# Mutations at the interface of a nanobody and a Nudix hydrolase domain-containing protein

Target, a Nudix hydrolase domain-containing protein from Hyphomicrobiales: MVTSPPIIHGVSVICREHGRFLLVERGREPWKGWLAFPGGGRDAGETPQQAARRELLEETGLTAETLKHFATVDLSKDNGGTYAASYYLAVFRAHGVTGEARAADDAAAIVWLDLDEMAASQVTQSTLIVAREVARFEDGGAR

Starting nanobody: DVQLVESGGGLVQPGGSLRLSCAASESTISNYNMAWYRQGPGEQRELVAVISNDGIIIYADSVKGRFTISRDNAKNMVYLLMSNLRPEDTAVYYCNRRGGDPWGQGTQVTVSS

Folding the sequences together gives this model.
């Protein structure tokens, strides 16, 4: 066997309630100061799902019963961001979310925005694209 | 108004490959996010892949690692390279400019022995 799957470098977690997405202000480059989904890089030895649970808890205080992998984002050519090489982001949809969201650790702020508010805000392009596809998926009756 | 014409579909055996093309006319695609969607028999149209004007690429989980989306703005083209095809990939494939343009007729991909 000489093939291998792409290495997932980071994760994002989508919490969506009443048409609003949970976003955090990025505390690190690239895109420092911009709004994005909770998330971050994988630690050594973590699966992407383990990283997603950890980042959600660390940045927001929230936990989720399940995390369903929705899509993989290739950020290698993000013209507005500065990624050193190939960067693949696994995006999870959260279900059974519990806790009270609050900014913690490296997150500067937490907000809940709908798509129109996101489009009018300083939200990273990858975040807005993913949010629109999640809304289309969920509002089309998918679970 | 942009006109989008999909082509390159056909009958292929499992494990095979196909390359779909989306030719745009009447309007340029260079400033738009472009996407491929698919619709199987009796199913809702679902996302396959997105390629942004800035080079961000998104793949649905069901196709990651098997499909590659690309674009050629100079030729006003979008492509979908499909490899390691499976019977569940059988569908009509549509490209769309993600500004709400009308859907084209699509191109049929059938994966069957």
């Amino acid at each position: 066997m000489v093939t291998s799957p792409p290495i997932i470098h980071g994760v994002s977690v989508i919490c969506r309630e009443h048409g609003r997405f949970l976003l955090v202000e990025r505390g690190r480059e690239p895109w420092k100061g911009w709004l994005a989904f909770p998330g971050g890089g994988r630690d050594a030895g973590e699966t992407p799902q383990q990283a997603a649970r950890r980042e959600l808890l660390e940045e927001t205080g929230l936990t989720a019963e399940t995390l369903k992998h929705f899509a993989t984002v290739d950020l290698s050519k993000d013209n507005g961001g500065t990624y050193a090489a190939s960067y693949y982001l696994a995006v999870f949809r959260a279900h059974g979310v519990t806790g009270e969201a609050r900014a913690a650790d490296d997150a500067a702020a937490i907000v809940w925005l709908d798509l129109d508010e996101m489009a009018a805000s300083q939200v990273t392009q990858s975040t807005l694209i993913v949010a629109r596809e999640v809304a289309r998926f969920e509002d089309g009756g998918a679970r | 108004d942009v006109q989008l014409v999909e082509s390159g579909g056909g009958l292929v055996q499992p494990g095979g490959s196909l390359r779909l093309s989306c030719a745009a006319s009447e309007s340029t695609i260079s400033n738009y996010n472009m996407a491929w969607y698919r619709q199987g028999p009796g199913e809702q149209r679902e996302l396959v892949a997105v390629i942004s004007n800035d080079g961000i690429i998104i793949y649905a989980d069901s196709v990651k690692g098997r499909f590659t989306i690309s674009r050629d703005n100079a030729k006003n083209m979008v492509y979908l390279l499909m490899s390691n095809l499976r019977p569940e990939d059988t569908a009509v494939y549509y490209c769309n400019r993600r500004g709400g343009d009308p859907w084209g007729q699509g191109t049929q991909v059938t994966v069957s022995s």

The site spans a target strand (H69 to D74), a helix (Q125 to F137) and nearby loops. Binder CDR2 pairs with the strand through backbone hydrogen bonds, while binder Y37, L47, V50 and R98 gather around target E133 on the helix. Numbering is sequential along each chain.

All structures and binding outcomes are a computer model's predictions about the interface, not measurements. Each trial mutates the running best binder and is compared with it.

## Trial 1: I to L at position 57

The leucine variant ranks higher and becomes the running best. Both residues at this CDR2 position lie against target D74 and pair with its backbone. Elsewhere, binder Y37 gains packing against target E133, and binder D54 loses a hydrogen bond to target N79. The local contacts do not explain the gain.

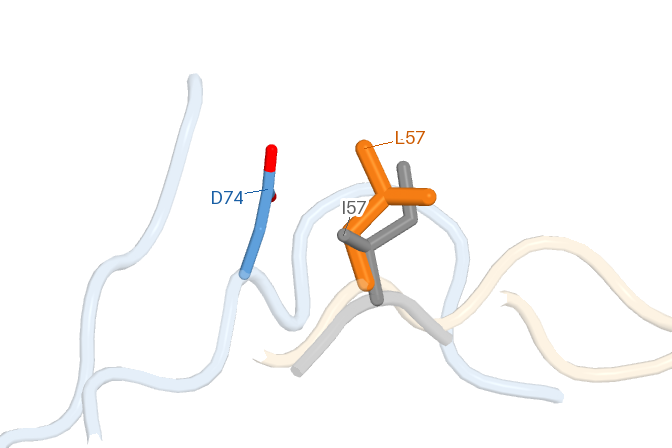
I to L at position 57, with the old side chain gray, the new one orange and target D74 blue. Only one of the repeated predictions is pictured each time, with dashes for its possible hydrogen bonds; some don't hold up in repeat predictions, and the text doesn't count them.

## Trial 2: S to A at position 30, R to D at position 98

The pair is expected to enhance affinity and is carried forward. Position 30, in CDR1, makes no lasting contact either way. Binder R98, in CDR3, initially forms a salt bridge with target E133, but in the running best it only grazes target R136, as does D98. Relief of charge repulsion may help, though neither mutation is isolated.

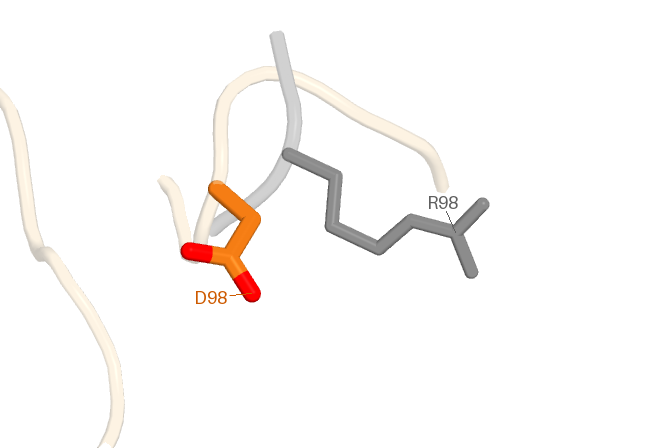
R to D at position 98, with no target residue near enough to draw.

## Trial 3: G to T at position 99

Threonine gives a poorer predicted binder and is dropped. The backbone of binder G99, in CDR3, hydrogen-bonds to target R136, whereas T99 makes no stable contact. Its β-branched side chain may disfavor the loop shape needed for that bond.

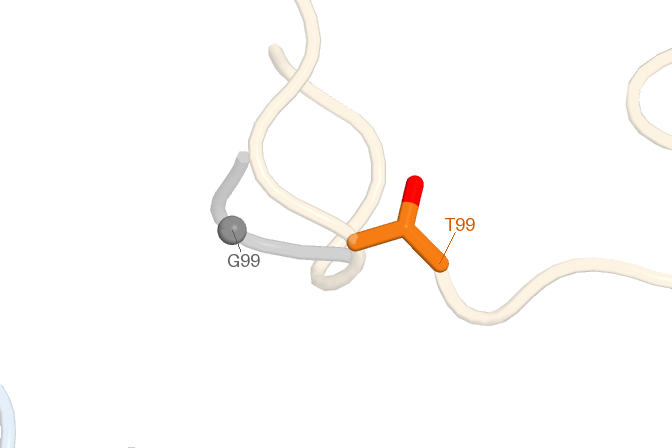
G to T at position 99, with the old binder overlaid on the new pose and no target residue near enough to draw.

## Trial 4: I to L at position 56

This variant ranks about level, so the running best stands. Binder I56, in CDR2, rests against target L75, Q125 and S126, and leucine exchanges Q125 for V73. The patch appears to accept either aliphatic shape.

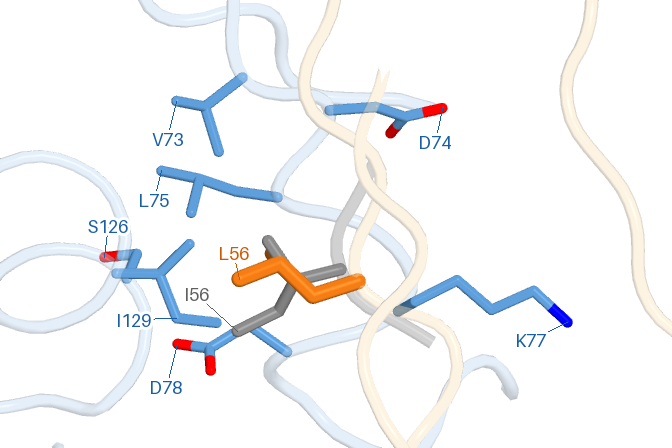
I to L at position 56, near target V73, L75 and S126.

## Trial 5: N to L at position 53, G to T at position 55, I to S at position 56

The triple mutant ranks far lower and is discarded. Beforehand, binder N53 hydrogen-bonds to target Q125, binder G55 brushes target D74, and binder I56 covers the patch around target L75. The mutant cannot be placed reliably. Lost hydrogen bonding, a stiffer CDR2 turn and reduced hydrophobic packing could each contribute.

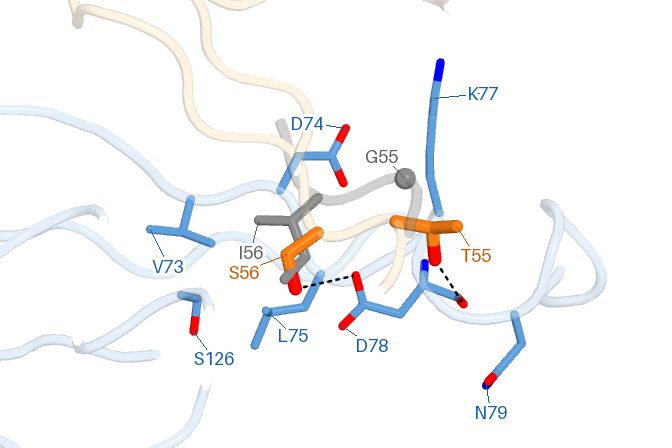
I to S at position 56 and G to T at position 55, near target D74, L75 and S126.

## Trial 6: I to F at position 58, Y to V at position 59

These CDR2 mutations are expected to reduce affinity sharply and are not kept. Binder I58 sits between strand and helix, against target V73 and I129, while binder Y59 pairs with the backbone of target T72. The variant's binding position is uncertain. Phenylalanine may be too bulky, but valine's effect cannot be separated.

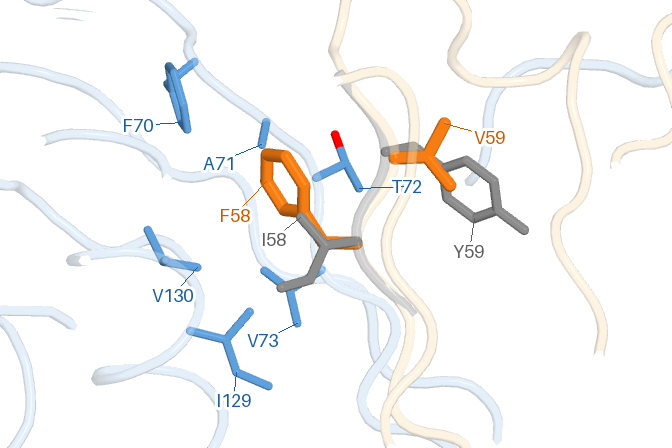
I to F at position 58 and Y to V at position 59, overlaid on the earlier pose near target T72, V73 and I129.

## Trial 7: N to W at position 33

Tryptophan makes a much poorer predicted binder and is rejected. Binder N33, in CDR1, touches target I129, and W33 also reaches target Q125, L128 and R132. However, binder V50 leaves target I129, and binder D61 loses its backbone bond with target F70. The large ring may gain its contacts by displacing the rest of the interface.

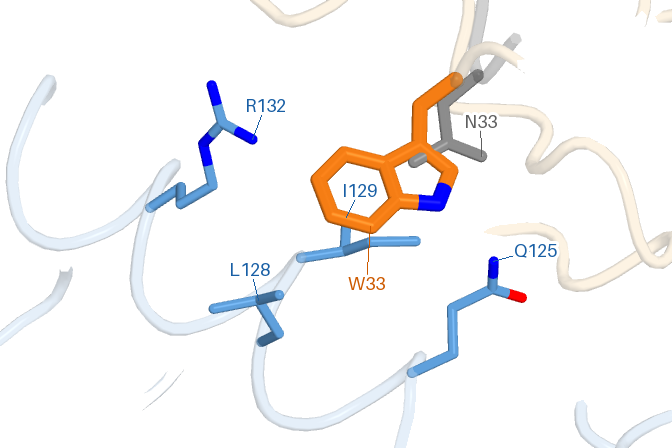
N to W at position 33, with target Q125, L128, I129 and R132.

## Trial 8: I to F at position 58, G to A at position 99

The double mutant is predicted to bind far more weakly and is dropped. It alters both the side chain contacting target V73 and I129 and the glycine bonded to target R136, and no dependable complex emerges. Phenylalanine is shared with trial 6, which suggests crowding at position 58 without proving it.

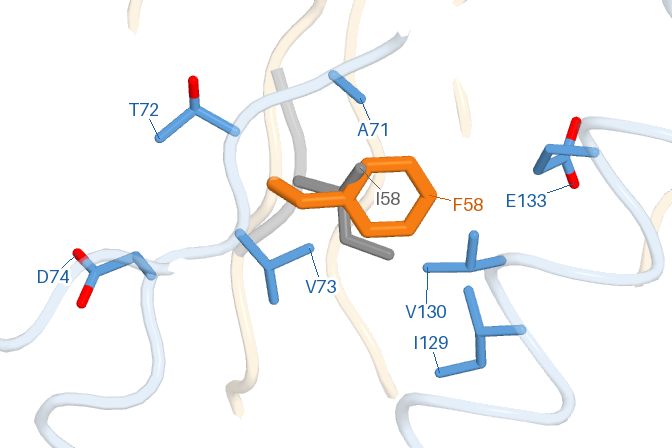
I to F at position 58, near target V73, I129 and V130.

## Trial 9: N to L at position 33, N to L at position 53, G to A at position 55

This combination ranks far lower, leaving the running best unchanged. The original residues meet target I129, Q125 and, faintly, D74, respectively, and the new contacts cannot be assigned. As in trial 5, leucine at position 53 lacks a hydrogen-bonding side chain and position 55 loses glycine's flexibility. Either could matter, as could position 33.

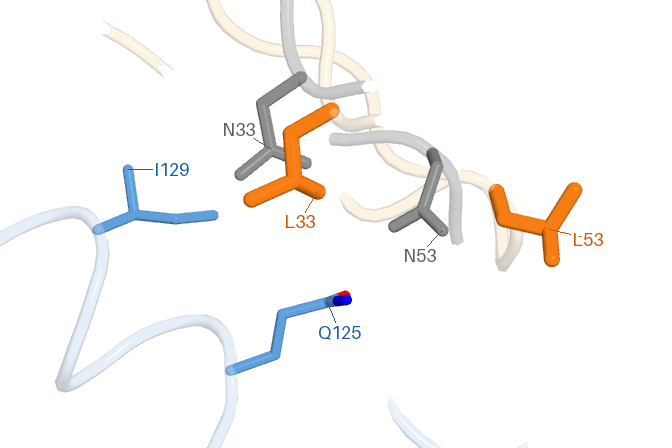
N to L at positions 33 and 53, with target Q125 and I129.

## Trial 10: L to N at position 57, G to D at position 99

Weaker binding is predicted, and neither mutation is retained. Binder N57 keeps the backbone pairing with target D74 but loses leucine's packing there. Binder D99 loses the bond to target R136 despite its complementary charge, and binder D61 loses its backbone bond with target F70. Any of these losses may account for the decline.

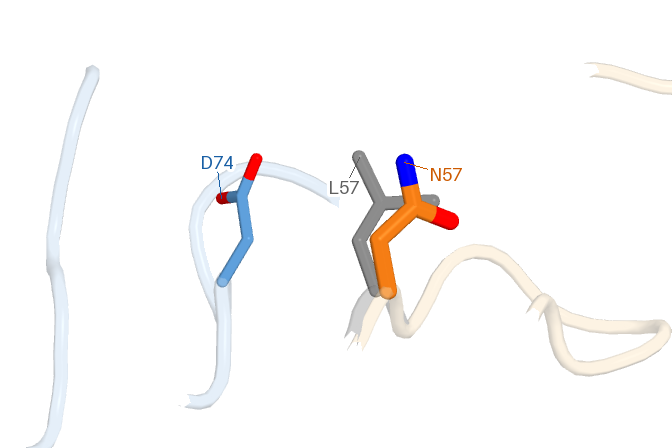
L to N at position 57, beside target D74.

## Trial 11: I to L at position 56, D to S at position 98, G to A at position 99

This variant is predicted to bind more tightly and becomes the running best. Binder L56 keeps target S126 and trades L75 and Q125 for V73. Binder S98 hydrogen-bonds to target E133, which aspartate may have repelled. Binder A99 retains the backbone bond to target R136, adds one to E133 and packs against R132.

Binder G100 also gains a bond to target R136, and framework Q44 and L47 gain packing against target F137 and F70, respectively. Binder Y37 loses its bond to target R136, and binder V50 and L57 lose packing against target I129 and D74. Because L56 alone changes little, the CDR3 pair probably contributes, though neither member is isolated.

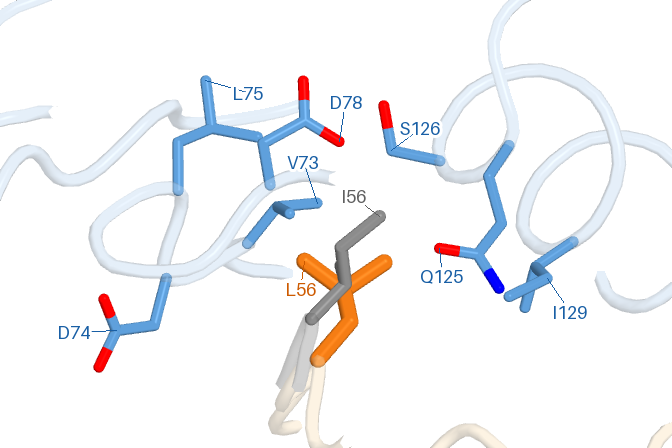
I to L at position 56, near target V73, L75, Q125 and S126.

## Trial 12: I to A at position 58

Alanine is expected to reduce affinity greatly and is rejected. Isoleucine bridges target V73 and I129, and without it the binder has no reliable placement. A methyl group is probably too small to fill this hydrophobic gap.

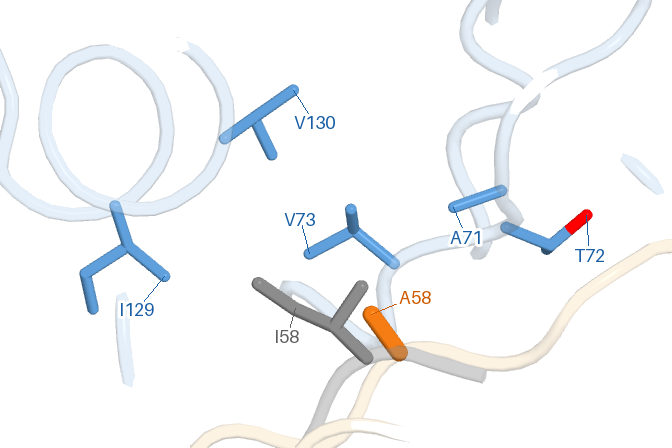
I to A at position 58, near target V73, I129 and V130.

## Trial 13: Y to R at position 59, S to N at position 98

Predicted binding is essentially unchanged, and the pair is not adopted. Binder R59 preserves the backbone pairing with target T72. Binder N98 keeps the hydrogen bond to target E133 and adds packing against I129 and R132, while binder D61 regains its bond with target F70. The preserved bonds may explain the tolerance, but the added contacts bring no net gain.

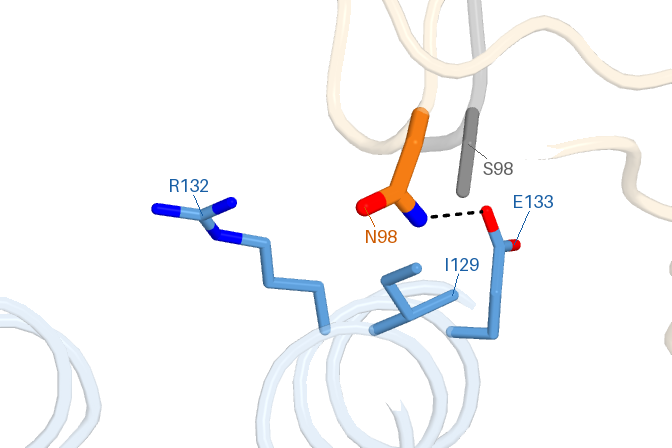
S to N at position 98, with target I129, R132 and E133.

## Trial 14: I to M at position 58, N to R at position 96

The result is a far poorer predicted binder, which is discarded. Binder I58 contacts target V73 and I129, and binder N96, in CDR3, skims target R136. The mutant's contacts are uncertain. Flexible methionine may fit less well than isoleucine, and arginine may repel target R136.

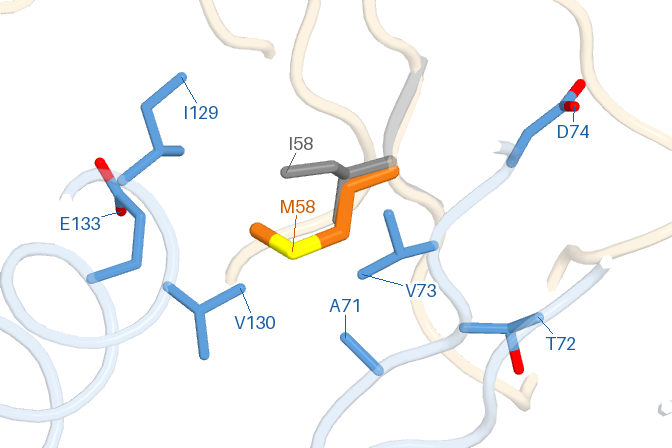
I to M at position 58, near target V73, I129 and V130.

## Trial 15: V to N at position 50, L to H at position 57

These CDR2 mutations rank far lower and are not kept. Binder N50 replaces valine's packing against target E133 with a hydrogen bond, and binder H57 still pairs with target D74. Binder Y37 regains its bond to target R136 and binder E46 meets target F137, but binder A99 and G100 lose backbone bonds to target E133 and R136, respectively. The new polar contacts may come at the expense of CDR3's fit.

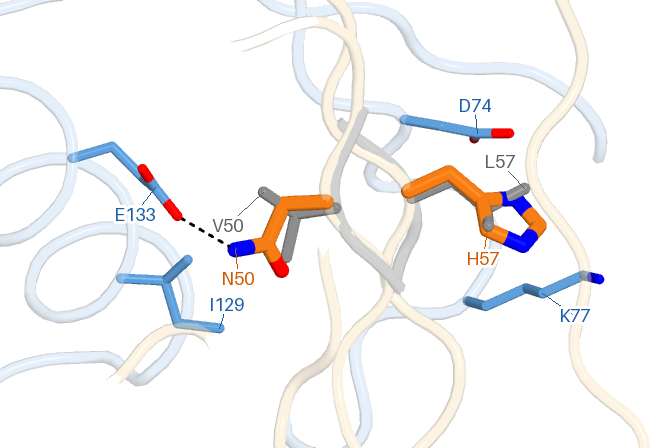
L to H at position 57 and V to N at position 50, with target D74, K77, I129 and E133.

## The final design

The overall best, from trial 11: DVQLVESGGGLVQPGGSLRLSCAASESTIANYNMAWYRQGPGEQRELVAVISNDGLLIYADSVKGRFTISRDNAKNMVYLLMSNLRPEDTAVYYCNRSAGDPWGQGTQVTVSS

It ranks far higher than the start and carries A30, L56, L57, S98 and A99.

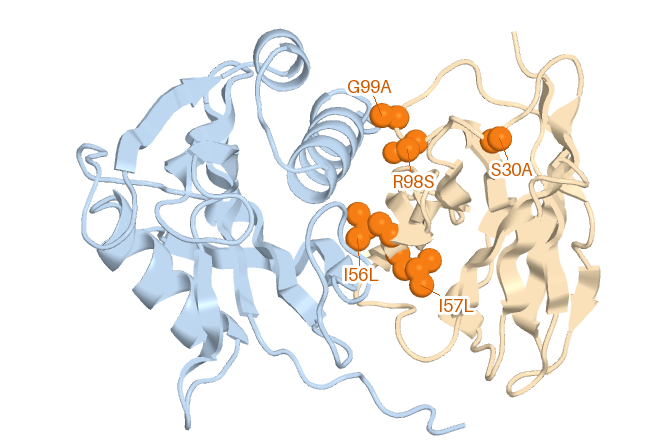
The final complex, with the target pale blue, the binder pale orange and changed side chains as orange spheres.

## What the predictions favor

The predictions favor a binder that engages strand and helix together. Binder positions 57 and 59 pair with the target strand through their backbones, with leucine preferred at 57 and tyrosine or arginine apparently tolerated at 59. Binder I58 fills the space between target V73 and I129, and every variant replacing it ranks far lower, although only alanine is tested alone. Position 56 accepts isoleucine or leucine.

On the helix, the favored design surrounds target E133 with binder Y37, L47, V50 and a neutral hydrogen-bonding residue, serine or asparagine, at 98. Alanine or glycine at 99 lets the backbone reach target R136. The predictions argue against tryptophan at 33 and threonine at 99. Less certainly, because they come in combinations, they also disfavor replacing binder N53 and G55, polar residues at 50, 56 and 57, arginine at 96 and aspartate at 99.